# Mutations in an antibody Fv against an RNA-binding S4 domain-containing protein

The target was an RNA-binding S4 domain-containing protein from a candidate division Zixibacteria bacterium.

Target sequence: MRIDDYLSTVFLIKRRTVAKDWIQAGKVRLNGGRTKPGHDVNAGDLIEIYYKNHKLKVEVLEVPGKSIPKAQAENYYKPIEDLEV

Starting Fv (heavy chain H:, light chain L:, each numbered sequentially): VH: DVQLQESGPSLVKPSQTLSLTCSVTGDSDKIRYVSWIRKFPGNRLEYMGYVDYGGDTYYNPSLKSRISITRDTSKNQYYLDLNSVTTEDTATYYCANAAGKYWGQGTLVTVSA VL: DIVLTQSPATLSVTPGNSVSLSCRASQSLGNDLHWYQQKSHESPRLLIKFASQSLSGIPSRFSGSGSGTDFTLSINSVETEDFGMYFCQQALNDHLTFGGGTKLEIK

In silico complex, binder last:
């Protein structure tokens, strides 16, 4: 699954088009580096997301094969760090 | 590790509002969603709802007119308000993360005149 | 609502024997089902997620199987600390529902 699709599917970024824009703007790091919207995500990957007011770091636990309910989102990633402002 | 703990009154009169607090300590950065679940006498579990990091909520339709779940991000606290309670709301109330890995110890609330 | 029917309601077992607990869903869940244990005076404990995925720290004697509408929790060689309630929970949608539970007790 592409990282832009993954981020929207697990509700870390609201829409896939927004996720694509943020990745291209460098607001998303994959395993410590810049990435592309079409880069595949695998279990064990580390994703950092720079929101307006905080930074979130997650570990990918599982890549969903379908749409998921919001209550299940944290079964697909593990929050590691969330620095609120 | 993350710890969750429920607090609030153990006795509430009918027609009043039941108000509970879930305090999150330890590695609180690992909790983005908090759910409330209750266990009735007779061991029946009911999912009540959740609040996410951004303050968006889901409520069980059976409770939607009476329930409010909120968060105070500065205190790492999550709140359950259940309005217009009856004796049927007597239960043990739990807070948990949405994935169900971390649970509070539970607090028994009795609704009685 | 998605209804989850657990059977049997009570299961009496001698420690050392193996048991299977059943959960049946009113509609297909794929693998979107979780299993919880709750001992007396304790909080629920997640045992198995997504029908068959084991969690860290859960004894290997617990395993899950099934998909669609029929799910099984297996306990191989039951230990005295395993007695208590077992619940299945559907995870197909945000309107989460639990089964009625199976009480595992000493024979």

None of these antibodies was made or assayed, so every structure and effect on binding is a prediction.

## Step 1: H:R32I, H:Y33F and L:K49D

Combining H:R32I and H:Y33F in CDR-H1 with the framework mutation L:K49D gave a large predicted loss. H:R32 had rested against target L56, Y77 and P79, and H:Y33 against target K70, A73 and E74, while L:K49 only grazed target N75. The variant could not be placed reliably on the target, so no single mutation could be blamed. The starting Fv remained the working design.

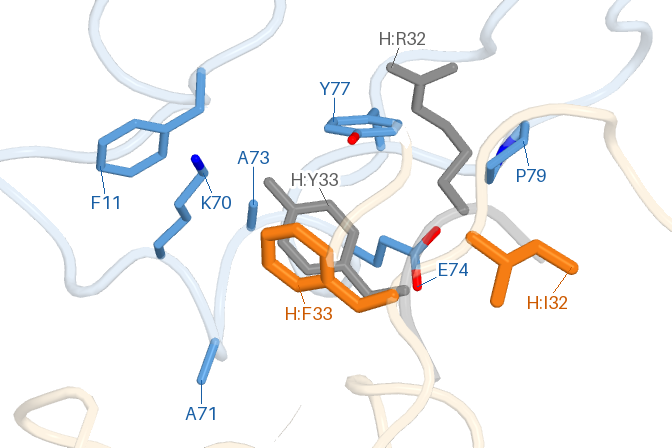
H:R32I and H:Y33F are overlaid on the earlier pose near target K70, E74, Y77 and P79, with old side chains gray, new ones orange and target residues blue. Only one of the repeated predictions is pictured each time, with dashes for its possible hydrogen bonds; only those that persist from model to model count as bonds in the text.

## Step 2: L:K49H and L:D94Q

With L:K49H in the framework and L:D94Q in CDR-L3, computed binding went down sharply. L:D94 had lain against target P69 and hydrogen-bonded to the backbone of K70 and A71, where a helix begins. Aspartate suits the exposed backbone amides at such a site, and the longer, neutral glutamine may have fitted poorly. However, no dependable complex emerged to confirm this or clear L:K49H, and both mutations were dropped.

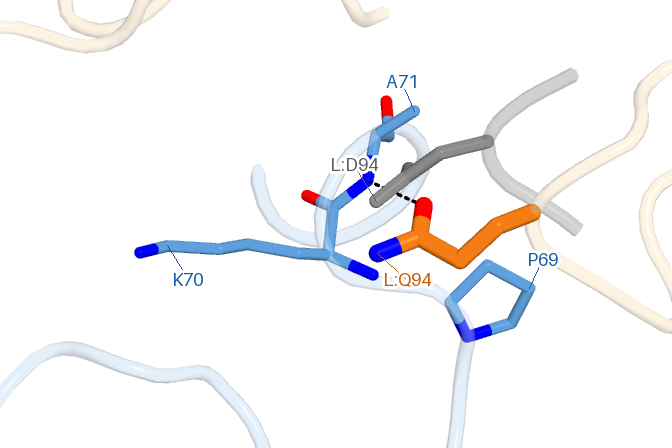
L:D94Q is shown beside target P69, K70 and A71.

## Step 3: H:Y53I, L:N93I and L:D94V

H:Y53I in CDR-H2, together with L:N93I and L:D94V in CDR-L3, made a far poorer predicted binder, which was discarded. H:Y53 had contacted target H54, and L:N93 had brushed target P69. Valine cannot accept side-chain hydrogen bonds as L:D94 could, a plausible cost, but the variant's binding geometry was too uncertain to interpret.

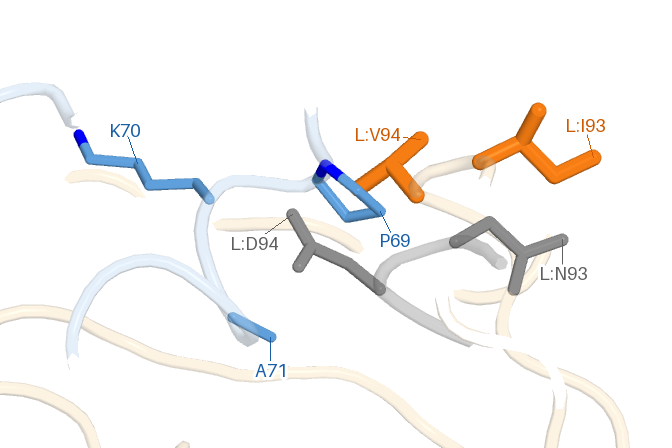
L:D94V and L:N93I appear with target P69, K70 and A71.

## Step 4: H:I31V and H:A99K

The pairing of H:I31V in CDR-H1 and H:A99K in CDR-H3 was expected to hurt and was not kept. H:V31 lost the isoleucine's marginal contact with target E74. H:K99 lay against that glutamate as alanine had, without forming a salt bridge, so its charge apparently earned nothing. Elsewhere, H:D29 lost its hydrogen bond to the target D82 backbone, and H:R32 its packing against target Y77.

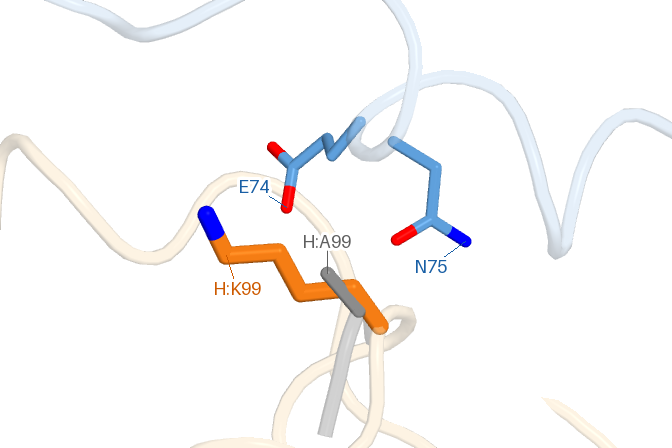
H:A99K is drawn next to target E74 and N75.

## Step 5: H:D29H and L:N93T

A variant carrying H:D29H in CDR-H1 and L:N93T in CDR-L3 was predicted to bind more tightly and became the working design. H:D29 had sat against the acidic target residues E81 and D82. Histidine instead met target P79 and I80 and hydrogen-bonded to the I80 backbone, possibly relieving charge repulsion. H:N97 and the H:A98 backbone gained hydrogen bonds to target E74, while H:R32 left target L56. L:T93 still only skimmed target P69, although its contribution was not isolated.

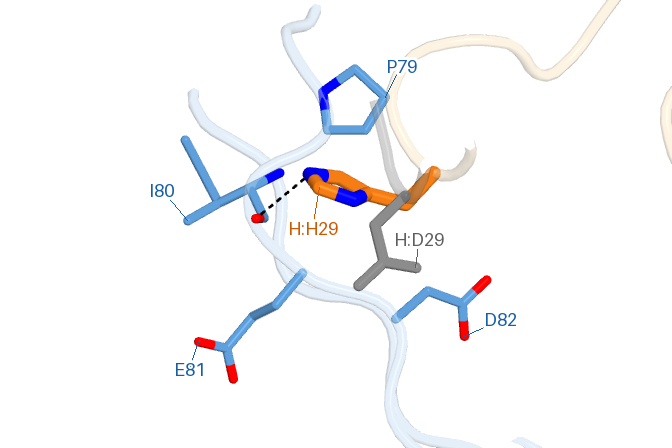
H:D29H is shown along target P79, I80, E81 and D82.

## Step 6: H:Y50W and L:D32R

Computed binding fell steeply with H:Y50W in CDR-H2 and L:D32R in CDR-L1, and neither was retained. Tryptophan preserved the tyrosine's contacts with target K70 and A71. Arginine exchanged the salt bridge between L:D32 and target K66 for a hydrogen bond to target Y76. Despite some new contacts elsewhere, the recently gained bonds to target E74 disappeared. Reversing the charge beside a lysine was a likely cost, though the bulkier tryptophan may have contributed.

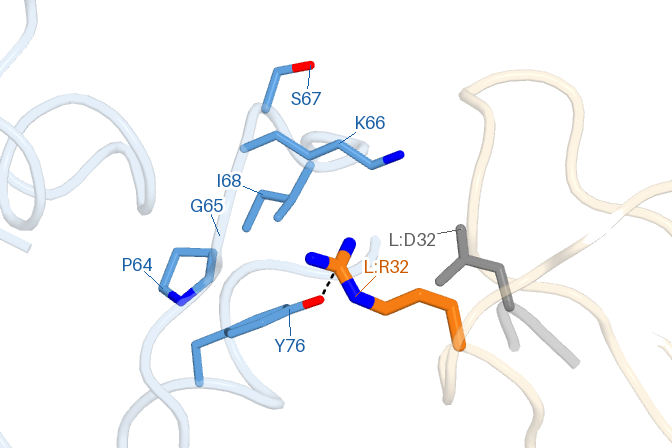
L:D32R appears near target K66 and Y76.

## Step 7: L:A91V

L:A91V in CDR-L3 left predicted binding essentially unchanged. Valine touched target Q72 just as alanine had, while the H:A98 backbone lost its hydrogen bond to target E74. The site seemed to tolerate a little more bulk without rewarding it, and alanine stayed.

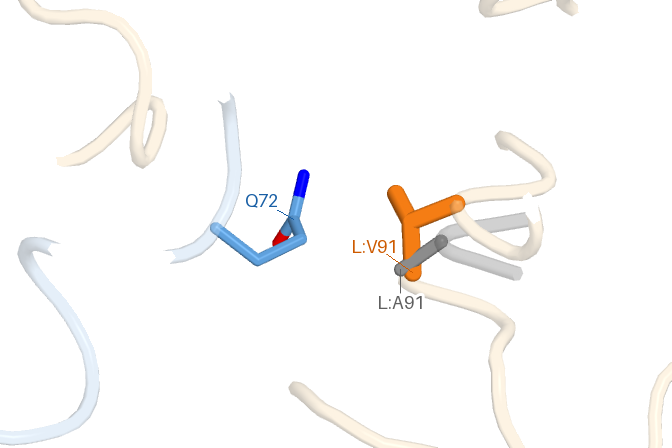
L:A91V is shown with target Q72.

## Step 8: H:Y33F, L:F50I and L:L96K

A large predicted loss followed from H:Y33F in CDR-H1, L:F50I in CDR-L2 and L:L96K in CDR-L3, so all were set aside. The mutations removed a hydroxyl beside the target helix, replaced a ring lying against target N75 and Y76, and introduced a charge near target A71 and Q72. Any of these could have mattered, as modelling gave no trustworthy arrangement of the complex.

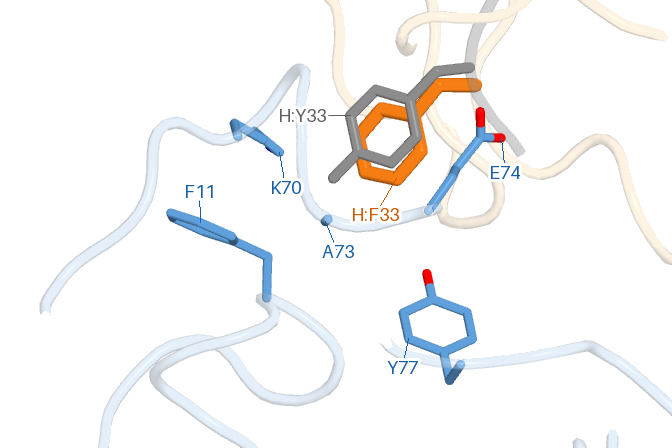
H:Y33F is drawn among target K70, A73, E74 and Y77.

## Step 9: H:Y53R, H:N97P and L:F50L

The Fv bearing H:Y53R, H:N97P and L:F50L was predicted to bind much more weakly and was not pursued. Proline removed the CDR-H3 amide that had hydrogen-bonded to target E74, and may also have distorted the loop. The other mutations took aromatic rings away from target H54, N75 and Y76. With the variant's placement unresolved, these remained only candidate causes.

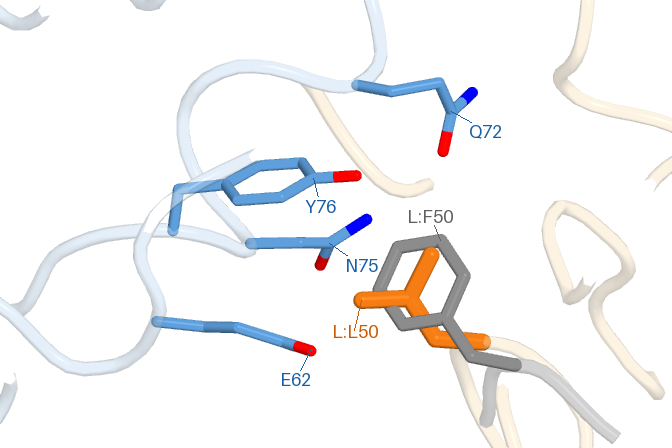
L:F50L is shown near target Q72, N75 and Y76.

## Step 10: L:D32E, L:K49E and L:F50L

Together, L:D32E, L:K49E and L:F50L were expected to hurt badly, and the working design stood. They lengthened the acid paired with target K66, reversed a charge near target N75 and removed the ring against target Y76. No reliable complex was obtained. Every replacement of L:F50 had fared poorly, suggesting that its flat aromatic surface mattered, but it was never mutated alone.

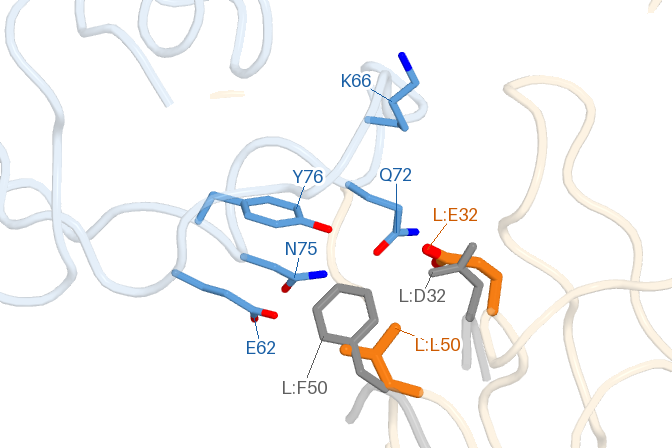
L:F50L and L:D32E appear with target E62, K66, N75 and Y76.

## Step 11: L:H34Y

On its own, L:H34Y in CDR-L1 produced a far poorer predicted binder. Histidine had hydrogen-bonded to target Q72, whereas tyrosine merely pressed against it, and a new contact between L:L96 and target A71 did not compensate. The glutamine apparently needed a compact, well-placed polar partner, and L:H34 was retained.

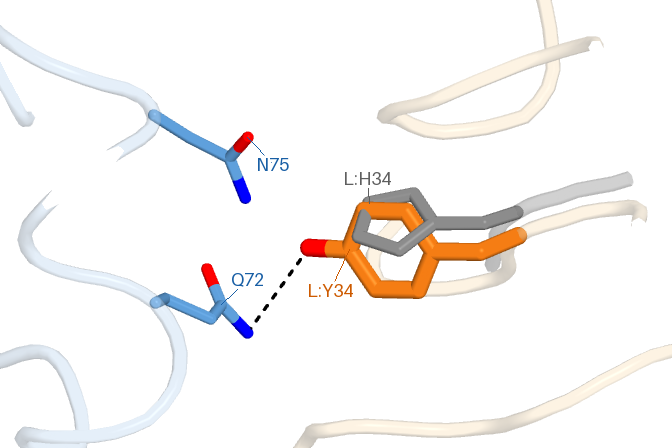
L:H34Y is shown beside target Q72 and N75.

## Step 12: H:H29I

Computed binding went up with H:H29I in CDR-H1, which entered the working design. Isoleucine gave up the hydrogen bond to the target I80 backbone and lay against P79, E81 and D82. H:R32 and H:N97 gained packing against target E74, although H:R32 lost its hold on target Y77. Nonpolar contact along this strand seemed to be worth more than the histidine's hydrogen bond.

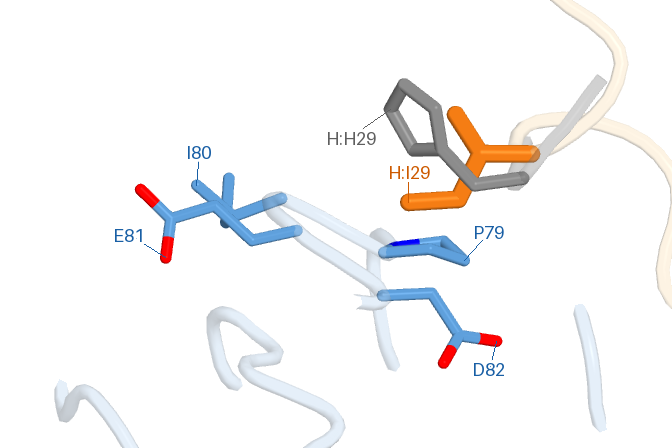
H:H29I is drawn against target P79, I80, E81 and D82.

## Step 13: H:K30L, H:V34L and L:N31T

H:K30L and H:V34L in CDR-H1, with L:N31T in CDR-L1, brought a predicted gain and were all carried forward. H:K30 had scarcely reached target E74, whereas leucine settled against target K78, perhaps because it could meet that lysine's hydrocarbon stem without repulsion. H:I29 traded target D82 for I80, and H:R32 regained target Y77. The other mutated positions made no persistent target contact before or after, but indirect contributions could not be excluded.

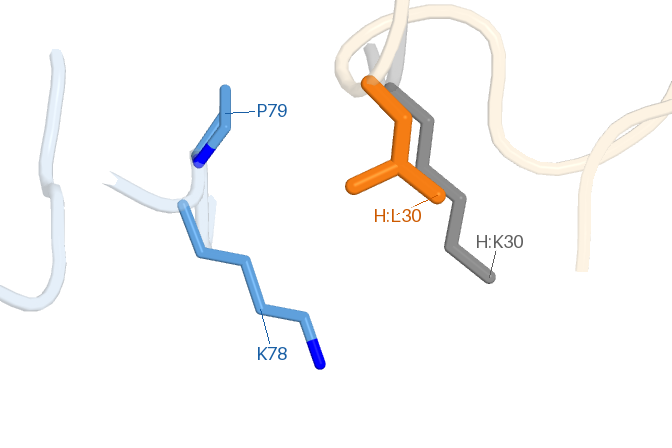
H:K30L is shown with target K78 and P79.

## Step 14: H:R32Y and L:D94N

Introducing H:R32Y and L:D94N caused a large predicted loss, and both were rejected. Tyrosine kept most of the arginine's contacts and added target L56, but lacked its hydrogen bond to target Y77. Asparagine still bonded to the backbone of target K70 and A71 but left P69. These modest changes did not readily explain so large an effect, and the removal of either charge may have mattered.

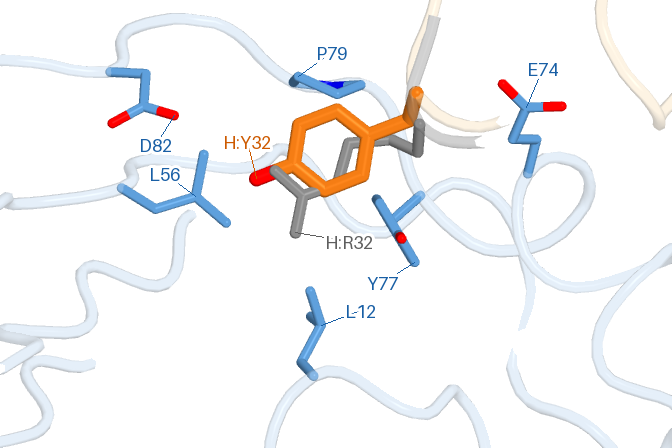
H:R32Y appears among target L56, E74, Y77 and P79.

## Step 15: H:I29L

H:I29L in CDR-H1 made no appreciable difference to computed binding. Leucine covered target P79, I80 and E81 as isoleucine had, suggesting that nonpolar bulk mattered more than branching. Isoleucine was kept.

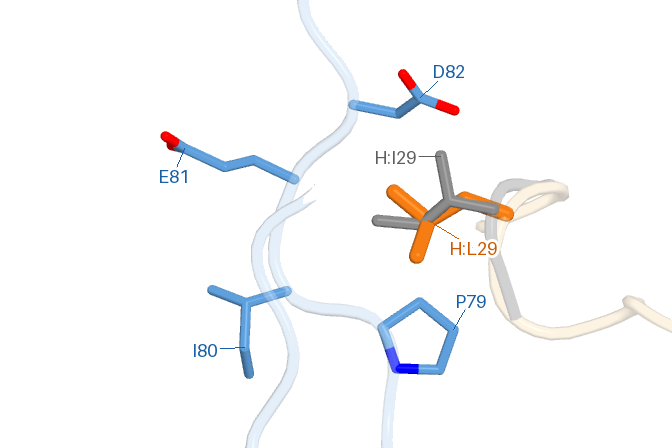
H:I29L is shown along target P79, I80, E81 and D82.

## Final design: H:D29I, H:K30L, H:V34L, L:N31T and L:N93T

The working design from step 13 was the best overall, a far better predicted binder than the starting Fv, with a confidently modelled interface.

Final sequence: VH: DVQLQESGPSLVKPSQTLSLTCSVTGDSILIRYLSWIRKFPGNRLEYMGYVDYGGDTYYNPSLKSRISITRDTSKNQYYLDLNSVTTEDTATYYCANAAGKYWGQGTLVTVSA VL: DIVLTQSPATLSVTPGNSVSLSCRASQSLGTDLHWYQQKSHESPRLLIKFASQSLSGIPSRFSGSGSGTDFTLSINSVETEDFGMYFCQQALTDHLTFGGGTKLEIK

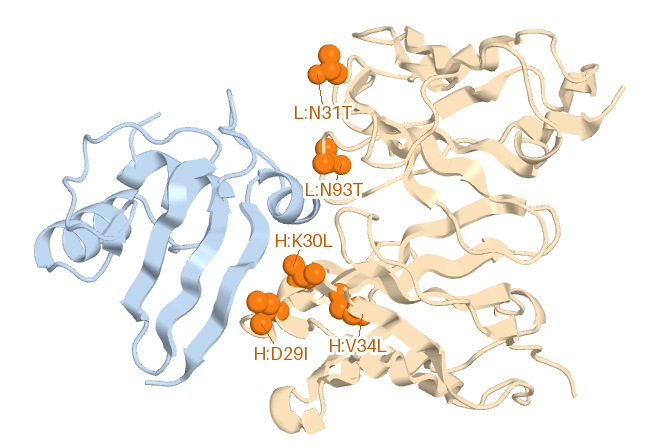
The whole final complex is shown with the target pale blue, the binder pale orange and side chains that differ from the start as orange spheres.

The predictions favored polar partners around the target helix spanning K70 to Y76. H:D52 and H:D56 formed salt bridges with target K70, as L:D32 did with nearby K66. L:D94 hydrogen-bonded to the start of the helix, L:H34 to target Q72, L:K49 to target N75, and H:N97 and heavy-chain backbone groups to target E74. Aromatic H:Y33, H:Y50 and L:F50 packed around this core, with H:R32 reaching target Y77 and P79.

Predicted gains came with changes along the target strand from K78 to E81, where isoleucine or leucine suited heavy-chain position 29 and leucine probably suited position 30. The clearest mutation to avoid was L:H34Y. On evidence from combined mutations only, the predictions also disfavored reversing the charge of L:D32 or replacing H:R32, H:Y33, H:Y53, L:K49, L:F50 or L:D94. Overall, they favored preserving the polar and aromatic contacts on the helix while adding aliphatic side chains along the strand.